# Antibody replacements against a TusA family sulfurtransferase

The target was a sulfurtransferase TusA family protein from Thermoprotei: MCSEEVDLRYTPISCTSHPVVRLRNVIGSLVERGVREVRVFFKAEDIPEDIMKLFLSKHGYLVKESRRLDDGSLMFIARREM

The starting antibody Fv, with its heavy chain (HC) and light chain (LC) each numbered sequentially, was: VH: EVQLQESGAELMKPGASVKISCKATGYTYNDYIMEWIKQRPGHSLEWIGEIYSTGSYIYYNEKVKGKVTFTADASSNTAYMQLSSLTSEDSAVYYCARVGRGKYYWGQGTTLTVSS VL: DIELTQSPATLSVTPGDSVSLSCRASQSVGSNLHWYQQKSHESPRLLIKYISVRDSGIPSRFSGSGSGTDFTLSINSVETEDFGVYFCQQDSGGTPTFGGGTKLDIK

Here is the predicted structure of the unmutated complex.
């Protein structure tokens, strides 16, 4: 079962390109395509961890693992509930 | 599984305030978002806002800013929406909706009538 | 706010007919377009999420399609229990909004 990656760390901040806006657009496509696992890379200053967790849960992706990366950013591994 | 029970119908005068409750029962969990939705007679649905279960985030529709206040009581699994300075435009059915883990649950709706 | 325009306002059909309900958005909503059914004196019920994904327990006669700004809910062989109002809803960014609804009536 393949996982997909979503990297929000390089999204420029603007009214149409904020990381949360890009995440909303991507996550809908992932659900529509039936993707079961996603790896989300993000900066906590852009999207707080608790907000990310609840947003992913809203779309059916439950965070199973969290990692802090060398550059201080975060990666969540989230899976759809069966 | 989760059931949402809203408070009963309200008949109010212009200028008053009202607090509508939404109690969750059944299998409950703490990773959810509570949303509130308004429906005037003969109109579509209007999203009022949301409160995250962590308490860290509350967002109101700009159109209702200053009219609506969300609160919650975790010990009773009850969310509240207060409407202030009521007018006839506030007459509607108000729904609470709980979303989490990809599932949506709706309350039965609370009818609010504001008449002089 | 993103405006959703539904058409027709009312659609009269005989059970067994197949129908399509239209929803157009004032700007792109990506995959964040959902469909609800509301029967008289009931709360809304989610039918289709993310354009085309049926919610749990929704009969296969309901399907969704579309992209960008133009979306369709299709009901293959309408049953008597399907009569009611259908709303589209977007949550692609900013404030979620609903369409004005299409009433599905018996002919």
């Amino acid at each position: 079962m393949c996982s997909e990656e979503v990297d929000l760390r390089y999204t420029p901040i603007s009214c149409t390109s904020h990381p949360v806006v890009r995440l909303r657009n991507v996550i809908g496509s992932l659900v529509e395509r039936g993707v079961r696992e996603v790896r989300v890379f993000f900066k906590a200053e852009d999207i707080p961890e608790d907000i990310m967790k609840l947003f992913l849960s809203k779309h059916g992706y439950l965070v199973k693992e969290s990692r802090r990366l060398d550059d201080g950013s975060l990666m969540f591994i989230a899976r759809r509930e069966m | 599984e989760v059931q949402l029970q809203e408070s009963g119908a309200e008949l109010m005068k212009p200028g008053a305030s009202v607090k509508i409750s939404c109690k969750a029962t059944g299998y409950t969990y703490n990773d959810y978002i509570m949303e509130w939705i308004k429906q005037r007679p003969g109109h579509s649905l209007e999203w009022i806002g949301e409160i995250y279960s962590t308490g860290s985030y509350i967002y109101y529709n700009e159109k209702v800013k200053g009219k609506v206040t969300f609160t919650a009581d975790a010990s009773s699994n009850t969310a509240y929406m207060q409407l202030s300075s009521l007018t006839s435009e506030d007459s509607a059915v108000y729904y609470c909706a709980r979303v989490g883990r990809g599932k949506y649950y709706w309350g039965q709706g609370t009818t609010l009538t504001v008449s002089s | 706010d993103i405006e959703l325009t539904q058409s027709p306002a009312t659609l009269s059909v005989t059970p067994g007919d197949s129908v399509s309900l239209s929803c157009r958005a004032s700007q792109s909503v990506g995959s964040n377009l959902h469909w609800y059914q509301q029967k008289s004196h009931e709360s809304p019920r989610l039918l289709i999420k993310y354009i085309s994904v049926r919610d749990s327990g929704i009969p296969s006669r309901f399907s969704g399609s579309g992209s960008g700004t133009d979306f369709t809910l299709s009901i293959n062989s309408v049953e008597t229990e399907d009569f009611g109002v259908y709303f589209c809803q977007q949550d692609s960014g900013g404030t979620p909004t609903f369409g004005g609804g299409t009433k599905l009536d018996i002919k």

All structures and outcomes here are computed predictions, and no affinity was measured.

1. Carrying V to S at position 99, in HC CDR3, the binder was predicted to attach about as firmly as the starting design. Both side chains rested against target K58, suggesting that a small polar residue could serve as well as a small hydrophobic one. The parent sequence stayed unchanged.

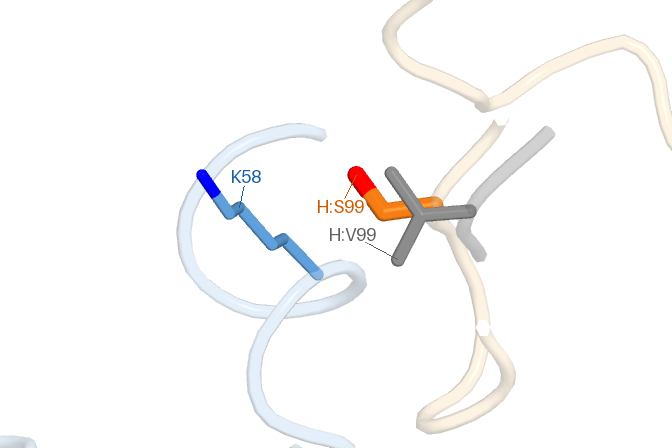
HC V to S at position 99 beside target K58, with the old side chain gray, the new one orange and target residues blue, as in all close-ups. Here and below, any dashes link polar atoms that lie close in one sampled model; a bond that most other predictions lack is treated as absent in the text.

2. Predicted binding strength for V to I at position 53, in LC CDR2, was higher than for the parent sequence. Valine had only grazed target V31 and E32, whereas isoleucine settled against V31. Its extra carbon probably improved the hydrophobic fit, although LC I51 lost contact with target E32. This candidate became the parent sequence.

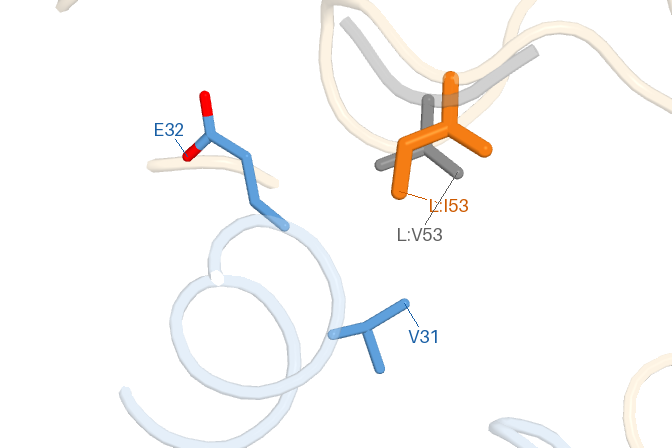
LC V to I at position 53, with target V31 and E32.

3. With D to E at position 91, in LC CDR3, the modelled association improved. Both acids formed a salt bridge with target K58, but the surroundings changed: LC S92 gained a hydrogen bond to target N25, the LC G93 backbone gained one to target R24, and HC T54 met target D50. Glutamate's longer reach may have let the loop sit better while keeping the charge pair. The replacement was carried forward.

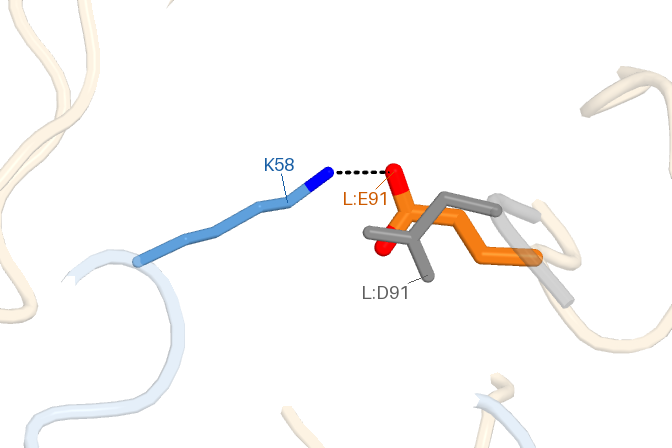
LC D to E at position 91, with target K58.

4. Carrying Y to R at position 52 in HC CDR2 and G to P at position 93 in LC CDR3, the binder was predicted to attach far less firmly. In the parent sequence, HC Y52 lay against target I51 and L54, and the LC G93 backbone bonded to target R24. The candidate could not be placed reliably, so its contacts were unknown. A charge on a hydrophobic patch or a stiffened loop could each have been responsible. Neither replacement was kept.

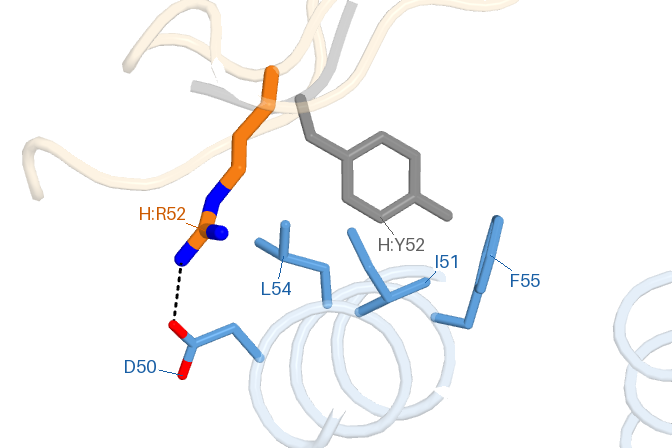
HC Y to R at position 52, with target D50, I51, L54 and F55.

5. Computed binding strength with Y to E at position 104 in HC CDR3 and E to D at position 91 in the LC was lower than for the parent sequence. HC E104 lacked even the tyrosine's light touch on target K58. LC D91 kept its salt bridge, but the hydrogen bonds from LC S92 and G93 disappeared. This mirrored candidate 3, although the HC replacement may also have contributed. The parent sequence was retained.

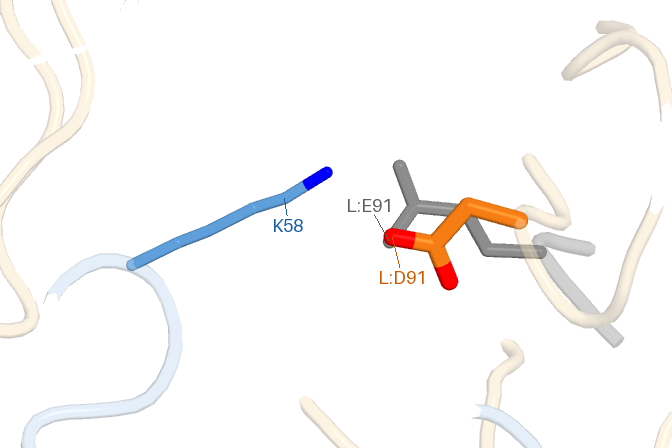
LC E to D at position 91, with target K58.

6. With G to S at position 55, in HC CDR2, the predicted association held. Glycine had made no lasting contact, and serine merely brushed target D50 and I51, while HC T54 lost its contact with D50. This marginal exchange was not adopted.

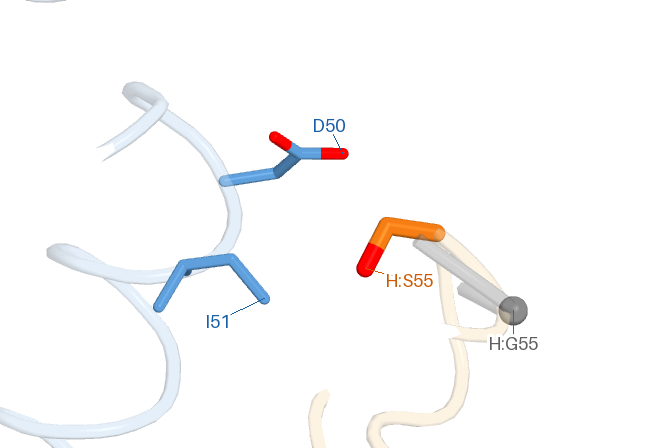
HC G to S at position 55, with target D50 and I51.

7. Carrying P to Y at position 96, in LC CDR3, the binder was expected to attach with about equal firmness. Tyrosine formed a hydrogen bond to target K58, where proline had made no stable contact. The lysine already had acidic partners in HC E35 and LC E91, so another polar partner perhaps added little. Proline stayed.

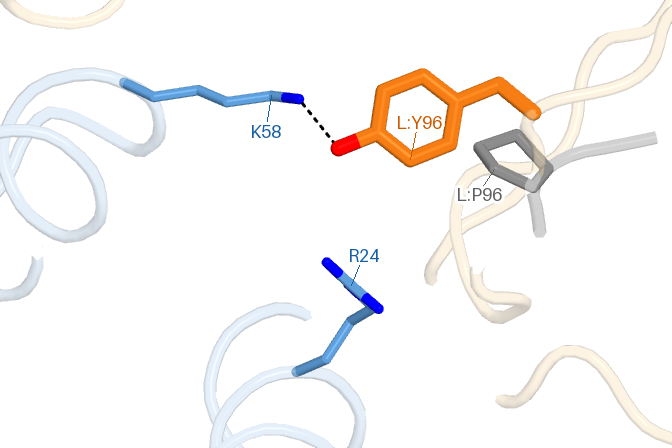
LC P to Y at position 96, with target R24 and K58.

8. Modelled binding strength for S to L at position 52, in LC CDR2, was about level with the parent sequence. Leucine leaned against target E32, which serine had scarcely reached. Covering a charged side chain probably offered less than the hydrophobic pairing in candidate 2. Serine stayed.

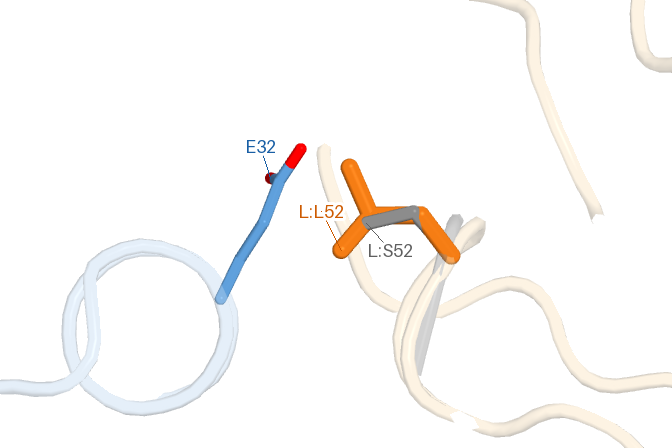
LC S to L at position 52, with target E32.

9. With S to D at position 53 and V to H at position 99, both in the HC, the predicted association deteriorated sharply. Position 53 still only skimmed target L54, and position 99 still touched target K58, yet the neighboring contacts gained in candidate 3 were all lost. Histidine may have crowded a site that had accepted small residues, or aspartate may have been unfavorable near target L54 and D50. The two effects could not be separated, and the candidate was dropped.

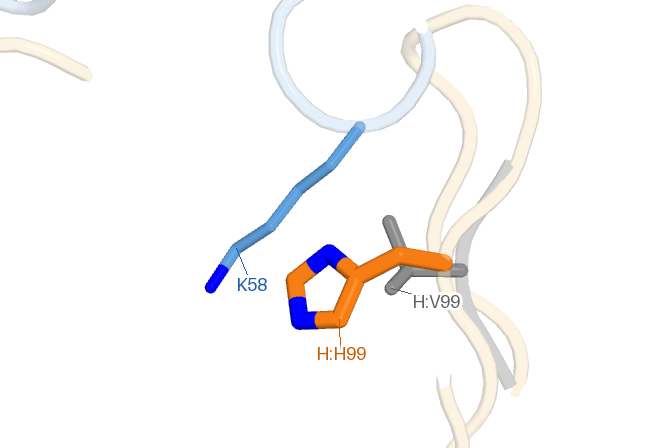
HC V to H at position 99, with target K58.

10. Carrying G to S at position 30 in LC CDR1 and G to I at position 94 in LC CDR3, the binder was predicted to attach more firmly. Previously, G30 had no persistent contact and G94 only grazed target R24. Now S30 nestled against target N25 and hydrogen-bonded to it, while I94 reached target H18 and V21. A hydroxyl suited the amide and a hydrocarbon suited the valine, but neither replacement was tested alone. Both entered the parent sequence.

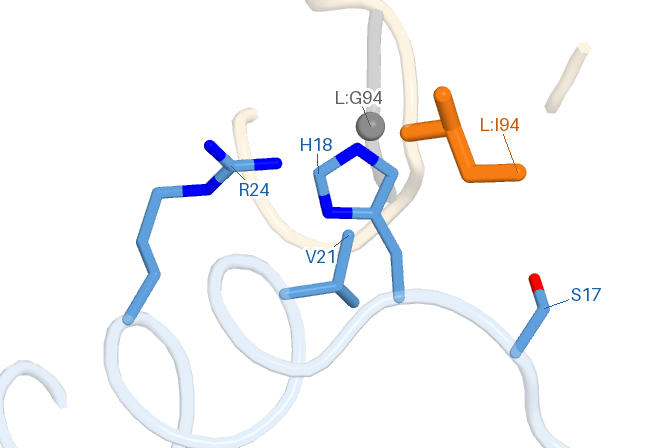
LC G to I at position 94, with target S17, H18, V21 and R24.

11. Predicted binding strength for R to V at position 101, in HC CDR3, was lower than for the parent sequence. Valine preserved the contact with target L62 but lost arginine's backbone hydrogen bonding with target S57. HC D31 also lost its bond to S57, and new contacts elsewhere apparently did not compensate. Since backbone atoms were involved, the branched side chain may have shifted the loop. Arginine stayed.

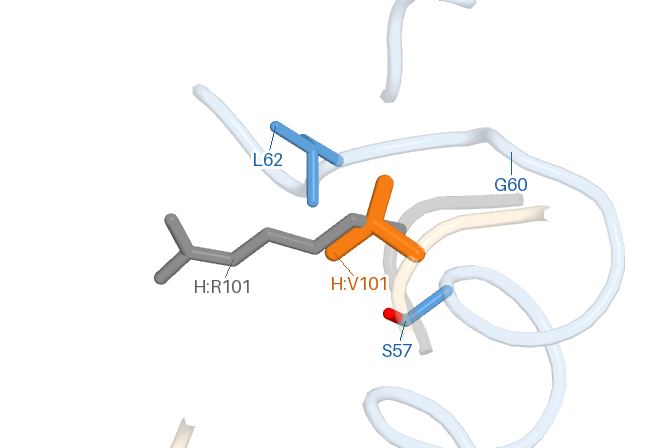
HC R to V at position 101, with target S57, G60 and L62.

12. With Y to N at position 104 in the HC and K to R at position 49 in the LC framework, the computed association deteriorated. HC N104 lost the tyrosine's faint contact with target K58, and LC R49, like lysine, left a positive charge near target R80. HC D31 lost its hydrogen bond to target S57, while LC N32 gained one to target N25. These changes gave no clear explanation, and neither replacement was kept.

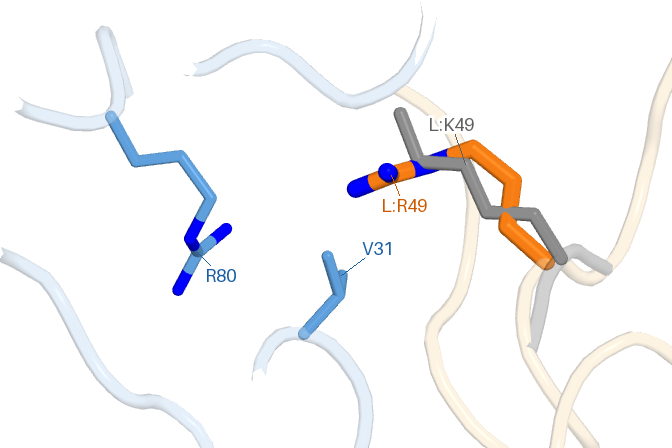
LC K to R at position 49, with target V31 and R80.

13. Carrying G to N at position 102 in HC CDR3 and Y to A at position 50 in LC CDR2, the binder was predicted to attach far less firmly. HC G102 had bonded backbone to backbone with target S57. LC Y50 had covered target G28, V31, E32 and H59 and hydrogen-bonded to H59. No dependable binding arrangement emerged. Losing the broad ring or adding bulk at the glycine could each have mattered, and the parent sequence remained.

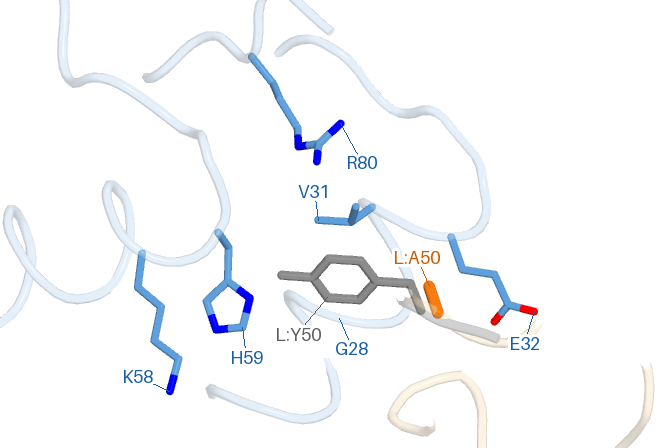
LC Y to A at position 50, laid onto the earlier design's pose, with target G28, V31, E32, K58, H59 and R80.

14. Expected binding strength with E to P at position 35 in HC CDR1 and Y to L at position 52 in the HC was lower than for the parent sequence. Proline removed a salt bridge to target K58, while leucine maintained contact with target I51 and L54. Gains elsewhere included HC I33 reaching target F55. The lost charge pair was a plausible cause, though leucine's share was unknown. The candidate was set aside.

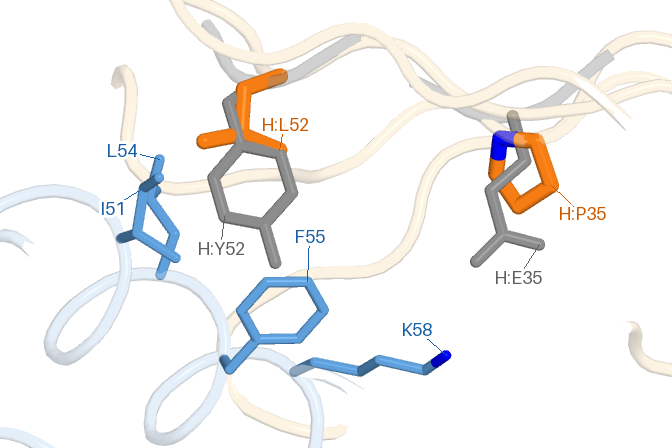
HC Y to L at position 52 and E to P at position 35, with target I51, L54, F55 and K58.

15. With S to T at position 56 and R to I at position 101, both in the HC, the modelled association deteriorated greatly. In CDR2, threonine gave up serine's hydrogen bond to target D50. Isoleucine, like valine in candidate 11, kept contact with target L62, while HC positions 101 and 31 lost their hydrogen bonds to target S57. Losses at both sites may have added up. Neither replacement was kept.

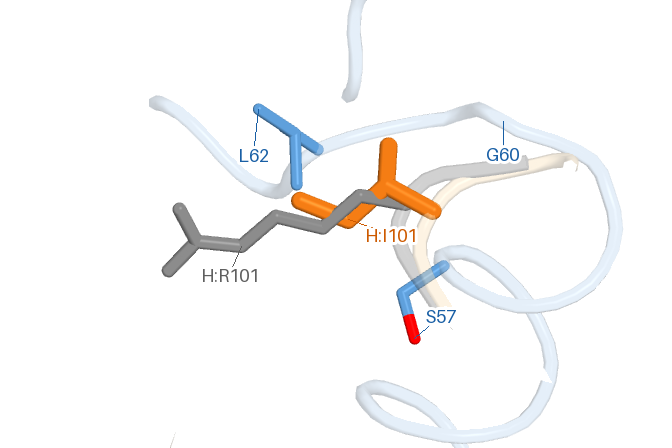
HC R to I at position 101, with target S57, G60 and L62.

The best design was candidate 10, whose replacements were all in the LC: G to S at position 30, V to I at position 53, D to E at position 91 and G to I at position 94. It was predicted to bind far better than the starting design, with moderate confidence in the modelled interface.

Its sequence was: VH: EVQLQESGAELMKPGASVKISCKATGYTYNDYIMEWIKQRPGHSLEWIGEIYSTGSYIYYNEKVKGKVTFTADASSNTAYMQLSSLTSEDSAVYYCARVGRGKYYWGQGTTLTVSS VL: DIELTQSPATLSVTPGDSVSLSCRASQSVSSNLHWYQQKSHESPRLLIKYISIRDSGIPSRFSGSGSGTDFTLSINSVETEDFGVYFCQQESGITPTFGGGTKLDIK

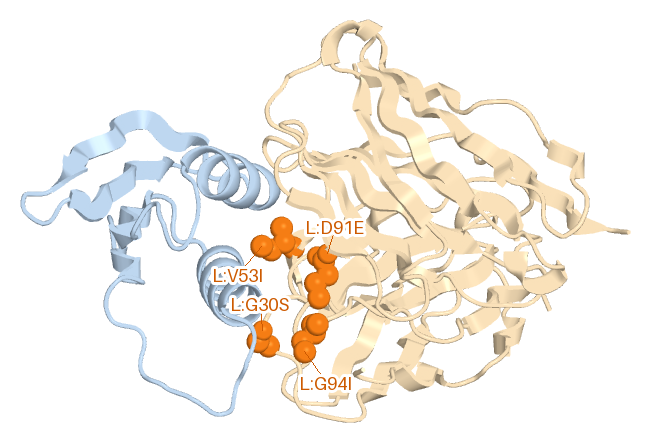
The final complex, with the target pale blue, the binder pale orange and side chains that differ from the start as orange spheres.

Overall, the predictions favored acidic partners for target K58 at HC 35 and LC 91, with glutamate preferred at the latter, and a small neighbor at HC 99. They favored hydrophobic side chains against target V31 (LC I53), H18 and V21 (LC I94), and I51 and L54 (HC Y52), with LC Y50 spanning the surface around target H59. Small hydroxyl-bearing residues suited target N25 (LC S30 and S92) and D50 (HC T54 and S56), while HC R101 and G102 supplied backbone bonds to target S57.

The predictions argued against branched hydrophobic residues at HC 101. Less certainly, because the evidence came from paired replacements, they disfavored charge at HC 52 or 53, bulk at HC 99 or 102, proline at HC 35 or LC 93, and removing the rings at LC 50 or HC 104. Extra contact with target E32 or K58 brought no predicted gain by itself.